Scientist: The target is the protein-export chaperone SecB, from Pseudomonadota.

Target sequence: MSQDNNAAPATPENAPIFQLKSVYVKDLSFEAPNTPEIFFNQAEPKIEVNLRNEMRQLDADHHEVTLIATVTAKADDKTLYIVEVHQGGAFMLKNIPPEAGNVVLNVNSPTILFPYLRESISSAIIRGGFQPLLLAPVNFEAIYQQNLAREQAAAAEAEPVTKH

Starting binder: ERYYFDIYAGNLSPEEALEKLEEIGEEYPEILREYIGDEDATIEIYFDPEEGIVTVFVYNEDGRSASLVAYIDDSMIIVFIVIR

Computed backbone of the complex, before any changes:
């Protein structure tokens, strides 16, 4: 067998569909409250990055995935900048089982949106007059698979033990 | 079931990473209550600073629940949330 499953081959009318329909920035903010004096501070900046997702279903076939990144840079407890971007994407999912749909929306959708988010973050920081920051690559598949396994193991342990 | 991730990265020291992990364990239980829509839901928090892991369970009598696993992985803090 050319594939390791016994399911009937997909036909054109029931083939799985995953399609990016639209890409858009939902929110973009940049603050640099201590410019220009902070440019003279030579302390090594501390960079904190938060990256999270949100999902909502728009209709039977369409979902919005939003990647949200917040980058905070500080030196000597003074803020260099705070930038936040909400990167949205609308996706069509058809003929995809629910379990596979969770994977697609938590792995494939963030993977598609991440380069757009990365560019928006870097562009804002450069416009503020600061050294550019390029968000490091993220392996969303590894994060999803490893964390699902960790959560399932933790939940199974808690259920056999009194957890009130 | 819905899944969410929350990733914290930066040039944090090991001590700063543990402090952030502890903050996650303090802040997220109420967020999980909001996710299941029950401000009175039961909260259980398990923090293991030696392994660098926080686990949070939030649940109610109606069978709605949310869970969080957060941990330090190299230079990142990874938070994973499941809403049931």
């Amino acid at each position: 067998m050319s594939q390791d499953n016994n399911a009937a081959p997909a036909t054109p009318e029931n083939a799985p569909i995953f399609q990016l329909k639209s890409v858009y920035v939902k929110d973009l903010s940049f603050e640099a409250p201590n410019t220009p004096e902070i440019f003279f501070n030579q302390a090594e900046p501390k960079i904190e990055v938060n990256l999270r997702n949100e999902m909502r279903q728009l209709d039977a076939d369409h979902h919005e995935v939003t990647l949200i990144a917040t980058v905070t840079a500080k030196a000597d407890d003074k803020t260099l900048y705070i930038v936040e971007v909400h990167q949205g994407g609308a996706f069509m999912l058809k003929n995809i089982p629910p379990e596979a749909g969770n994977v697609v929306l938590n792995v494939n959708s963030p993977t598609i949106l991440f380069p757009y988010l990365r560019e928006s973050i870097s562009s804002a920081i450069i416009r503020g007059g600061f050294q550019p920051l390029l968000l490091a690559p993220v392996n969303f598949e590894a994060i999803y698979q490893q964390n699902l396994a960790r959560e399932q193991a933790a939940a199974a342990e808690a259920e056999p033990v009194t957890k009130h | 079931e819905r899944y969410y991730f929350d990733i914290y990265a930066g040039n944090l020291s090991p001590e700063e990473a543990l402090e952030k992990l502890e903050e996650i364990g303090e802040e997220y239980p109420e967020i999980l209550r909001e996710y299941i829509g029950d401000e009175d839901a039961t909260i259980e928090i398990y923090f293991d600073p030696e392994e660098g892991i926080v686990t949070v369970f939030v649940y109610n009598e109606d069978g709605r629940s949310a869970s969080l696993v957060a941990y330090i992985d190299d230079s990142m803090i990874i938070v994973f949330i499941v809403i049931r």

Colleague: All structures and binding changes here are a computational model's predictions, not observations.

Scientist: Relative to the starting design, is I7Q/F57Y/F80L a tighter or looser binder?

Colleague: Much looser, by prediction, with no reliable pose. Binder Ile7, on the first strand, pairs backbones with target Leu51 and rests against its side chain. Binder Phe57 touches target Ala154, Ala155 and Ala158, while Phe80 meets target Tyr144, Asn147 and Leu148. Polar glutamine may suit Leu51 poorly, but any of the mutations could contribute.

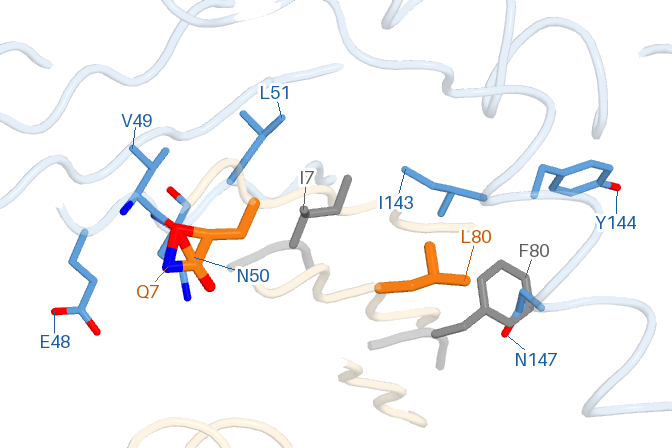
I7Q and F80L with target residues including Leu51 and Tyr144; old side chains are gray, new ones orange and target residues blue. These views use one predicted model apiece and draw its polar contacts as dashes; the discussion ignores those that don't recur across predictions.

Scientist: Does Y3I/E44Q/F80R improve or worsen binding?

Colleague: It worsens predicted binding. Binder Ile3 keeps target Asn102 but loses tyrosine's contacts with Tyr144 and Leu148. Binder Arg80 gains a salt bridge to target Glu151 but also leaves Tyr144, and Gln44 only grazes the target. The bridge may not repay the lost aromatic packing.

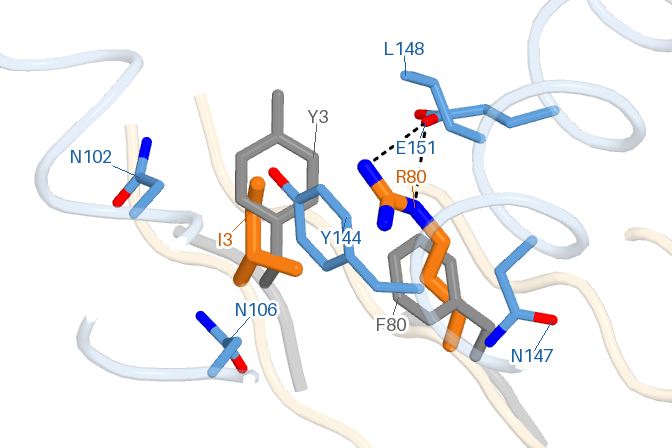
Y3I and F80R with target Asn102, Tyr144, Leu148 and Glu151.

Scientist: Does D6L/Y71S bind more tightly or more loosely?

Colleague: Neither; it is expected to bind about as well. Binder Leu6 still lies against target Arg52 but loses aspartate's hydrogen bond to Asn50. On the binder's fourth strand, Ser71 trades tyrosine's packing and its bond to target Asn147 for a hydrogen bond to Arg150. The starting design remains the current lead.

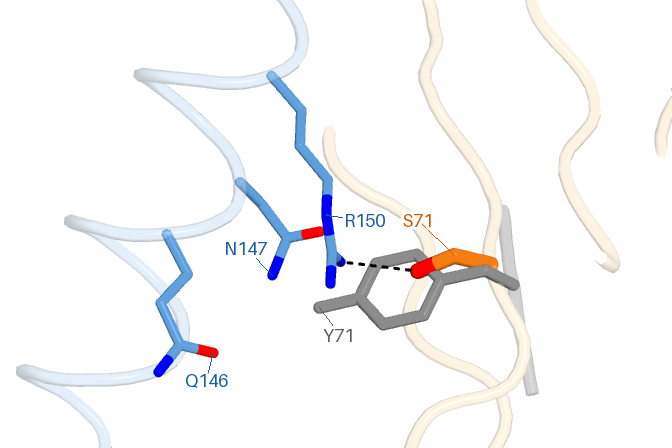
Y71S with target Gln146, Asn147 and Arg150.

Scientist: How does Y4L/I7Q/F57S affect recognition of the target?

Colleague: Predicted recognition suffers badly, and the model cannot place the binder with confidence. The mutations remove binder Tyr4's ring from target Glu54 and Phe57's from the target alanines. I7Q recurs, strengthening the suspicion that target Leu51 needs a nonpolar neighbour.

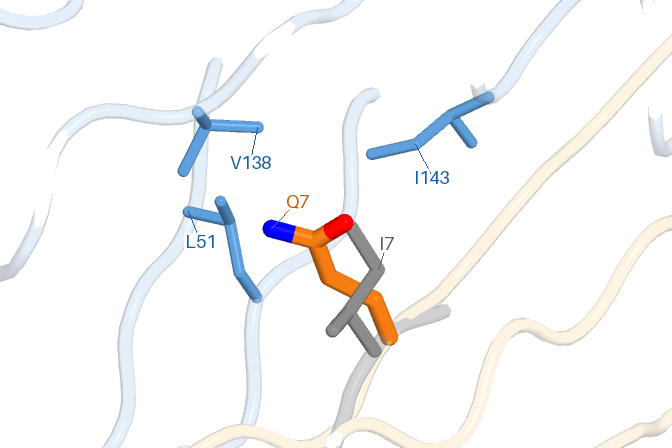
I7Q with target Leu51, Val138 and Ile143.

Scientist: If the current lead acquires D6Q/F57Y, which way does binding move?

Colleague: Probably nowhere, the model says. Binder Gln6 keeps target Arg52 and loses the Asn50 hydrogen bond, which again looks dispensable. Binder Tyr57 retains only target Ala158. F57Y is tolerated here, so it is an unlikely cause of the first design's collapse.

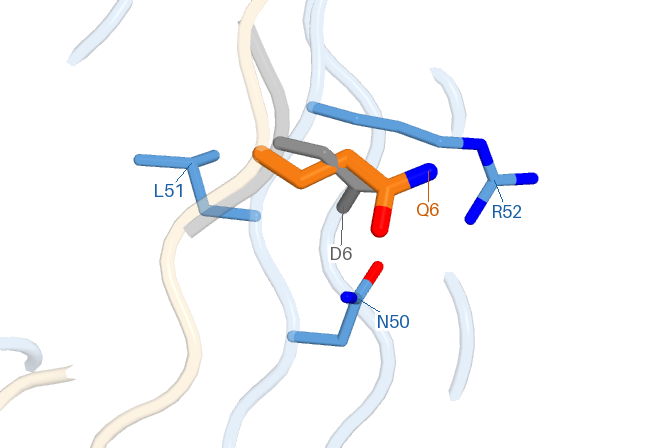
D6Q with target Asn50, Leu51 and Arg52.

Scientist: Is F5Y/N11Y tighter or looser?

Colleague: Looser, by prediction, and its pose is uncertain. Binder Phe5 nestles among target Leu51, Arg52, Asn53, Pro110 and Phe140, where an added hydroxyl may fit poorly. Binder Asn11, in a loop, hydrogen-bonds to the backbone of target Ile47, which a bulky tyrosine might disrupt. Either could be responsible.

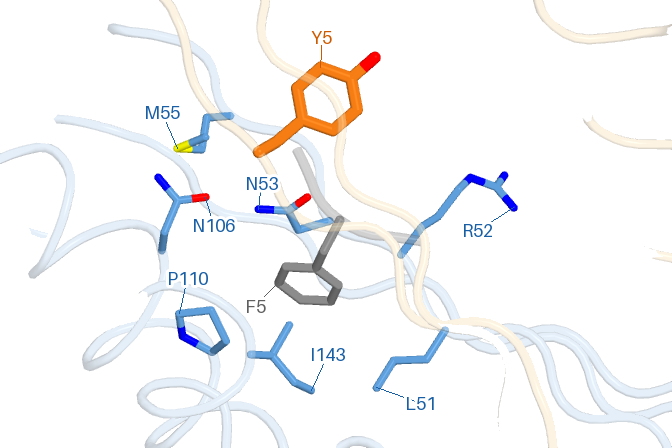
F5Y laid onto the earlier design's pose, with target Leu51, Asn53 and Pro110.

Scientist: Does Y71W/V82R improve or worsen binding?

Colleague: It improves predicted binding and becomes the current lead. Binder Trp71 keeps tyrosine's packing on target Asn147 and Arg150, extends along that helix to Ile143 and Gln146, and hydrogen-bonds to Gln146. Binder Arg82 turns valine's contact with target Glu151 into a salt bridge, displacing binder Arg84 from that role. The binder's second strand also picks up the target's tail. Broader ring coverage and a well-placed charge could both help.

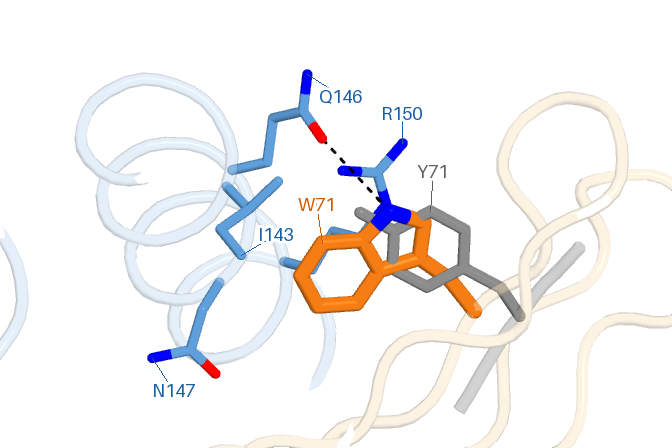
Y71W with target Ile143, Gln146, Asn147 and Arg150.

Scientist: Does F5H/A9S/F57V bind more tightly or more loosely than the current lead?

Colleague: Far more loosely in the model, and the pose shifts. Binder His5 hydrogen-bonds to target Asn53 but gives up phenylalanine's packing, including Leu51, Leu67, Pro110 and Phe140. Binder Ser9 preserves the backbone pairing with target Val49, while Val57 makes no lasting contact. Losing the nonpolar anchor at position 5 seems the likeliest cause.

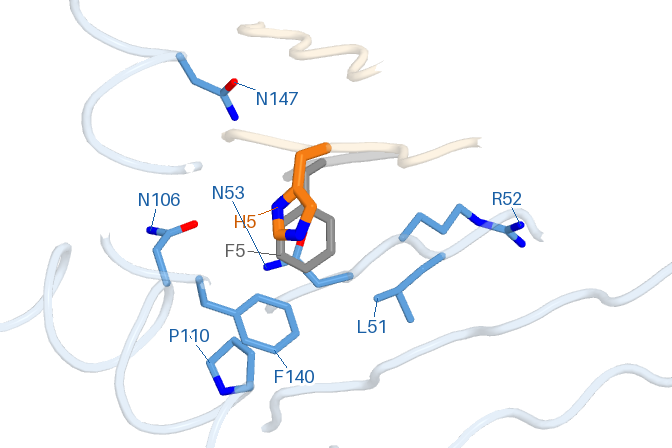
F5H with target Leu51, Asn53, Pro110 and Phe140.

Scientist: What does E1D/F5K/Y8F do to recognition?

Colleague: Predicted recognition falls sharply, leaving no dependable pose. In the current lead, binder Glu1 hydrogen-bonds to target Asn102, and Tyr8 to target Glu48. Both bonds are at risk, but I mainly suspect Lys5, which would bring a charge into a largely nonpolar pocket.

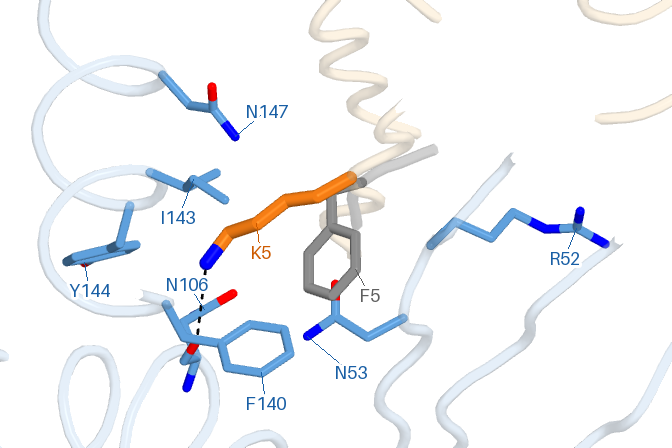
F5K with target Arg52, Asn53 and Phe140.

Scientist: With F5Y/I7V, which way would binding move?

Colleague: Steeply downward, the model predicts, with no trustworthy placement. Binder position 5 gains a hydroxyl, while position 7, which touches target Leu51 and Ile143, loses a carbon. Small as these changes are, both affect side chains meeting Leu51, so I infer that this patch demands a close fit.

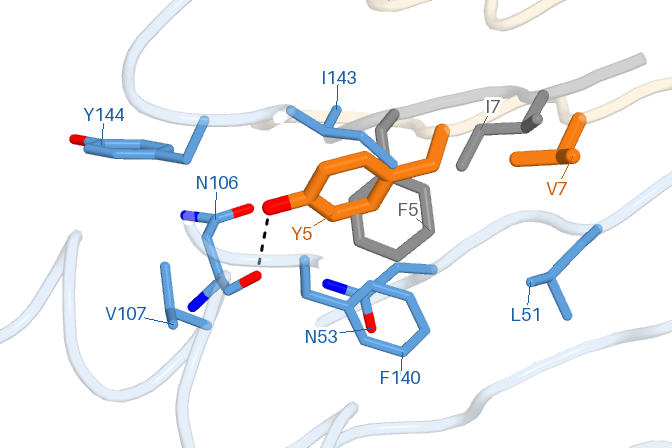
F5Y and I7V with target Leu51, Phe140 and Ile143.

Scientist: Is F57V/F80S tighter or looser?

Colleague: Neither; predicted affinity roughly matches the current lead. Binder Val57 lets go of the target helix. On the fifth strand, Ser80 loses target Ile143 and Tyr144 but hydrogen-bonds to Asn147, as binder Arg82 now does. Neither ring appears essential, which points away from F57V as the problem in F5H/A9S/F57V.

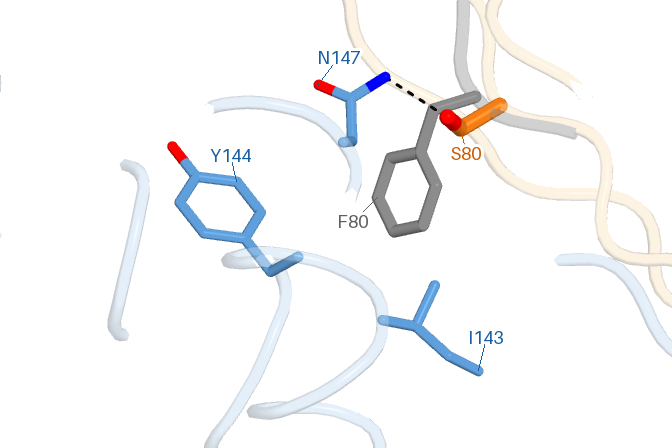
F80S with target Ile143, Tyr144 and Asn147.

Scientist: Does Y46K/T55I improve or worsen binding?

Colleague: It looks neutral in the prediction. Binder Lys46 exchanges tyrosine's packing on target Glu157, Glu159 and Pro160 for a salt bridge to Glu157. Binder Ile55 touches target Ala154 as threonine does. The backbone pairing with target Val161 disappears, suggesting that the tail contributes little. Neither mutation is kept.

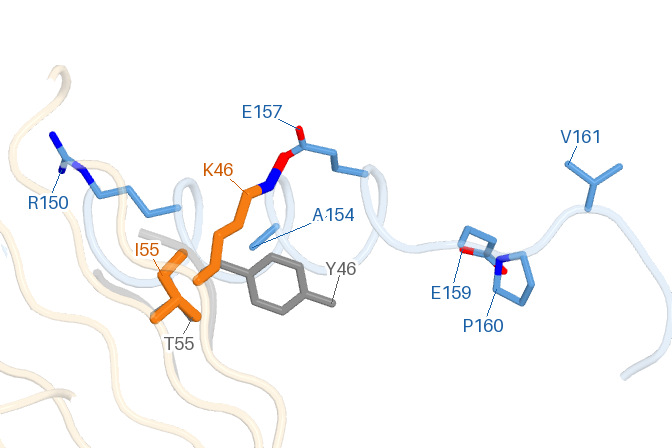
Y46K and T55I with target Ala154, Glu157 and Pro160.

Scientist: Does Y3R/V69M bind more tightly or more loosely?

Colleague: More tightly, by prediction, so it becomes the current lead. Binder Arg3 stays against target Tyr144, hydrogen-bonds to Asn147 and reaches Glu151 for a salt bridge, with backbone-mediated bonds to Asn102 and Asn106. Binder Met69 covers target Arg150 and Glu151, as valine does. Arginine's long stem and charged tip plausibly suit this mixed surface, though methionine may share the credit.

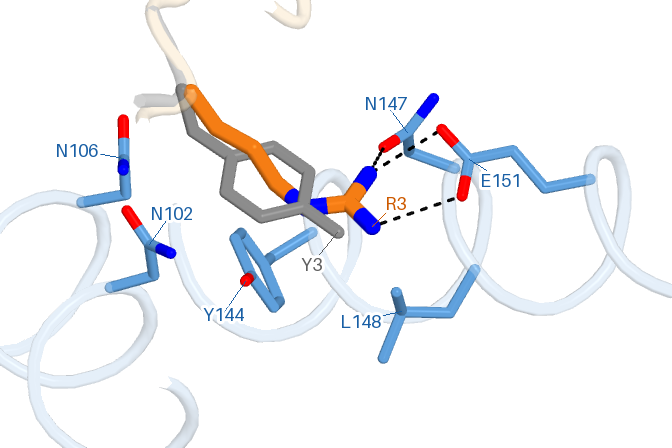
Y3R with target Asn102, Tyr144, Asn147 and Glu151.

Scientist: How does Y4F/F80E affect recognition?

Colleague: Computed recognition suffers greatly. Binder Phe4 settles against target Asn53, which tyrosine only brushes. Binder Glu80 hydrogen-bonds to target Asn147 but loses Ile143 and Tyr144 and puts negative charge near Glu151. Binder Arg3 also loses Tyr144 and its Asn147 bond. Since serine is tolerated at position 80, repulsion seems a better explanation than the missing ring.

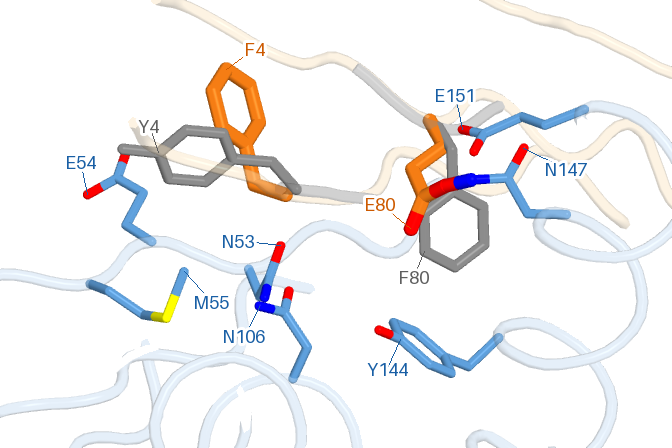
F80E and Y4F with target Asn53, Asn147 and Glu151.

Scientist: If the current lead acquires F5N/N11F, where does binding go?

Colleague: Far downward, by prediction, and no convincing pose emerges. At binder position 5, small, polar asparagine probably cannot fill the pocket by target Leu51 and Phe140. Binder Phe11, meanwhile, has no side-chain amide to bond with the backbone of target Ile47.

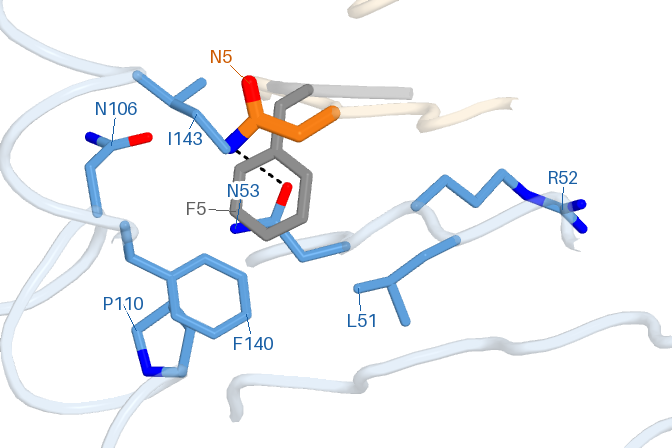
F5N with target Leu51, Pro110 and Phe140.

Scientist: Is Y8F/M69I/D73E tighter or looser?

Colleague: Tighter in the model, and it is now the current lead. Binder Phe8 lies against target Asn50 just as tyrosine does, Ile69 keeps target Arg150 and Glu151, and Glu73, like aspartate, only skims target Gln146. Binder Arg3 even loses its bond to Asn147. The contacts don't explain this gain.

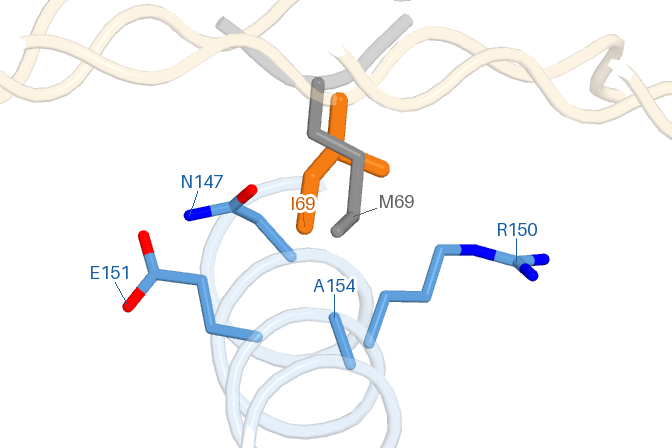
M69I with target Asn147, Arg150, Glu151 and Ala154.

Scientist: Does E1D/L32A improve or worsen binding?

Colleague: Neither; predicted binding is about the same. Binder Asp1 keeps the backbone-mediated bond to target Asn102, and position 32, in a binder helix, has no stable target contact either way. The current lead stands. With E1D and Y8F each tolerated, F5K looks still more responsible for the E1D/F5K/Y8F result.

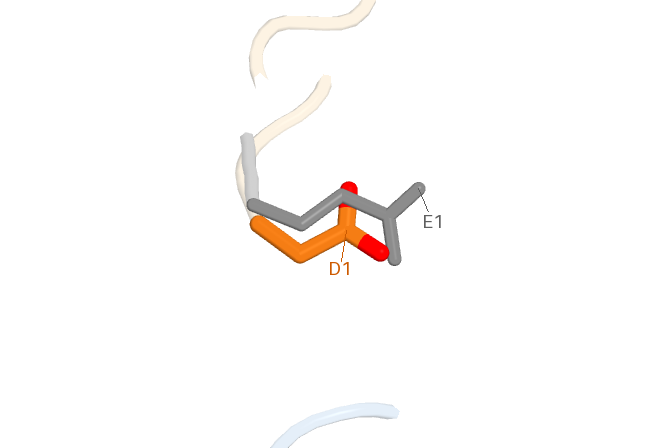
E1D, with no target residue close enough to be drawn.

Scientist: Does G10A/S67L bind more tightly or more loosely?

Colleague: More loosely, the model predicts. Binder Ala10 gains contact with target Glu48, and Leu67 with target Glu151. However, binder Ile7 loses target Ile143, and backbone-mediated bonds from binder Glu1 to Asn102 and Asn11 to Lys46 disappear. The added bulk may nudge the first strand out of place.

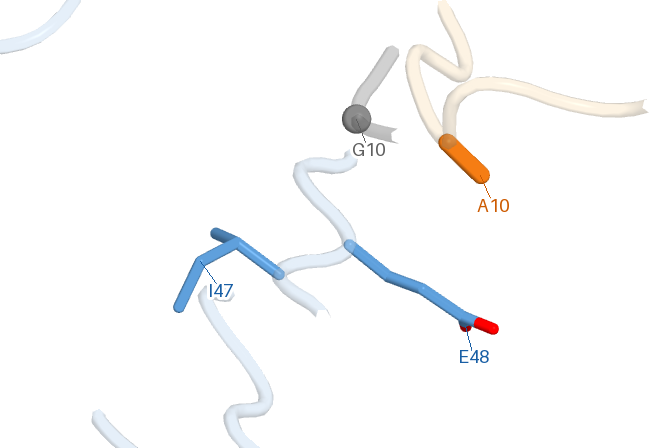
G10A with target Ile47 and Glu48.

Scientist: Which design is best overall?

Colleague: The one carrying Y3R/Y8F/V69I/Y71W/D73E/V82R relative to the start. It is predicted to bind far better, with a confidently modelled interface.

Final binder: ERRYFDIFAGNLSPEEALEKLEEIGEEYPEILREYIGDEDATIEIYFDPEEGIVTVFVYNEDGRSASLIAWIEDSMIIVFIRIR

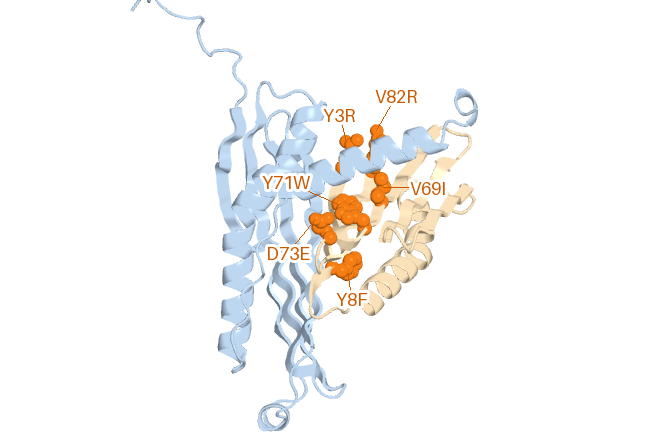
The final complex, with the target pale blue, the binder pale orange and side chains differing from the start as orange spheres.

Scientist: What does this target want from a binder?

Colleague: The predictions favor a first strand that pairs with the target's backbone from Ile47 to Asn53, anchored by binder Phe5 in the nonpolar pocket and Ile7 against target Leu51, with binder Asn11 securing the end. Every design replacing one of those three fares worse, though always with other mutations present.

Along the target helix from Ile143 to Glu151, they favor a broad aromatic at binder position 71, a nonpolar side chain at 69, and arginines at 3 and 82 reaching Glu151. Binder positions 6, 46 and 57 look permissive, and 80 accepts phenylalanine or serine.

They disfavor polar or charged groups at binder positions 5 and 7, charge at 80, especially an acid near target Glu151, and added bulk at 10 and 67 together.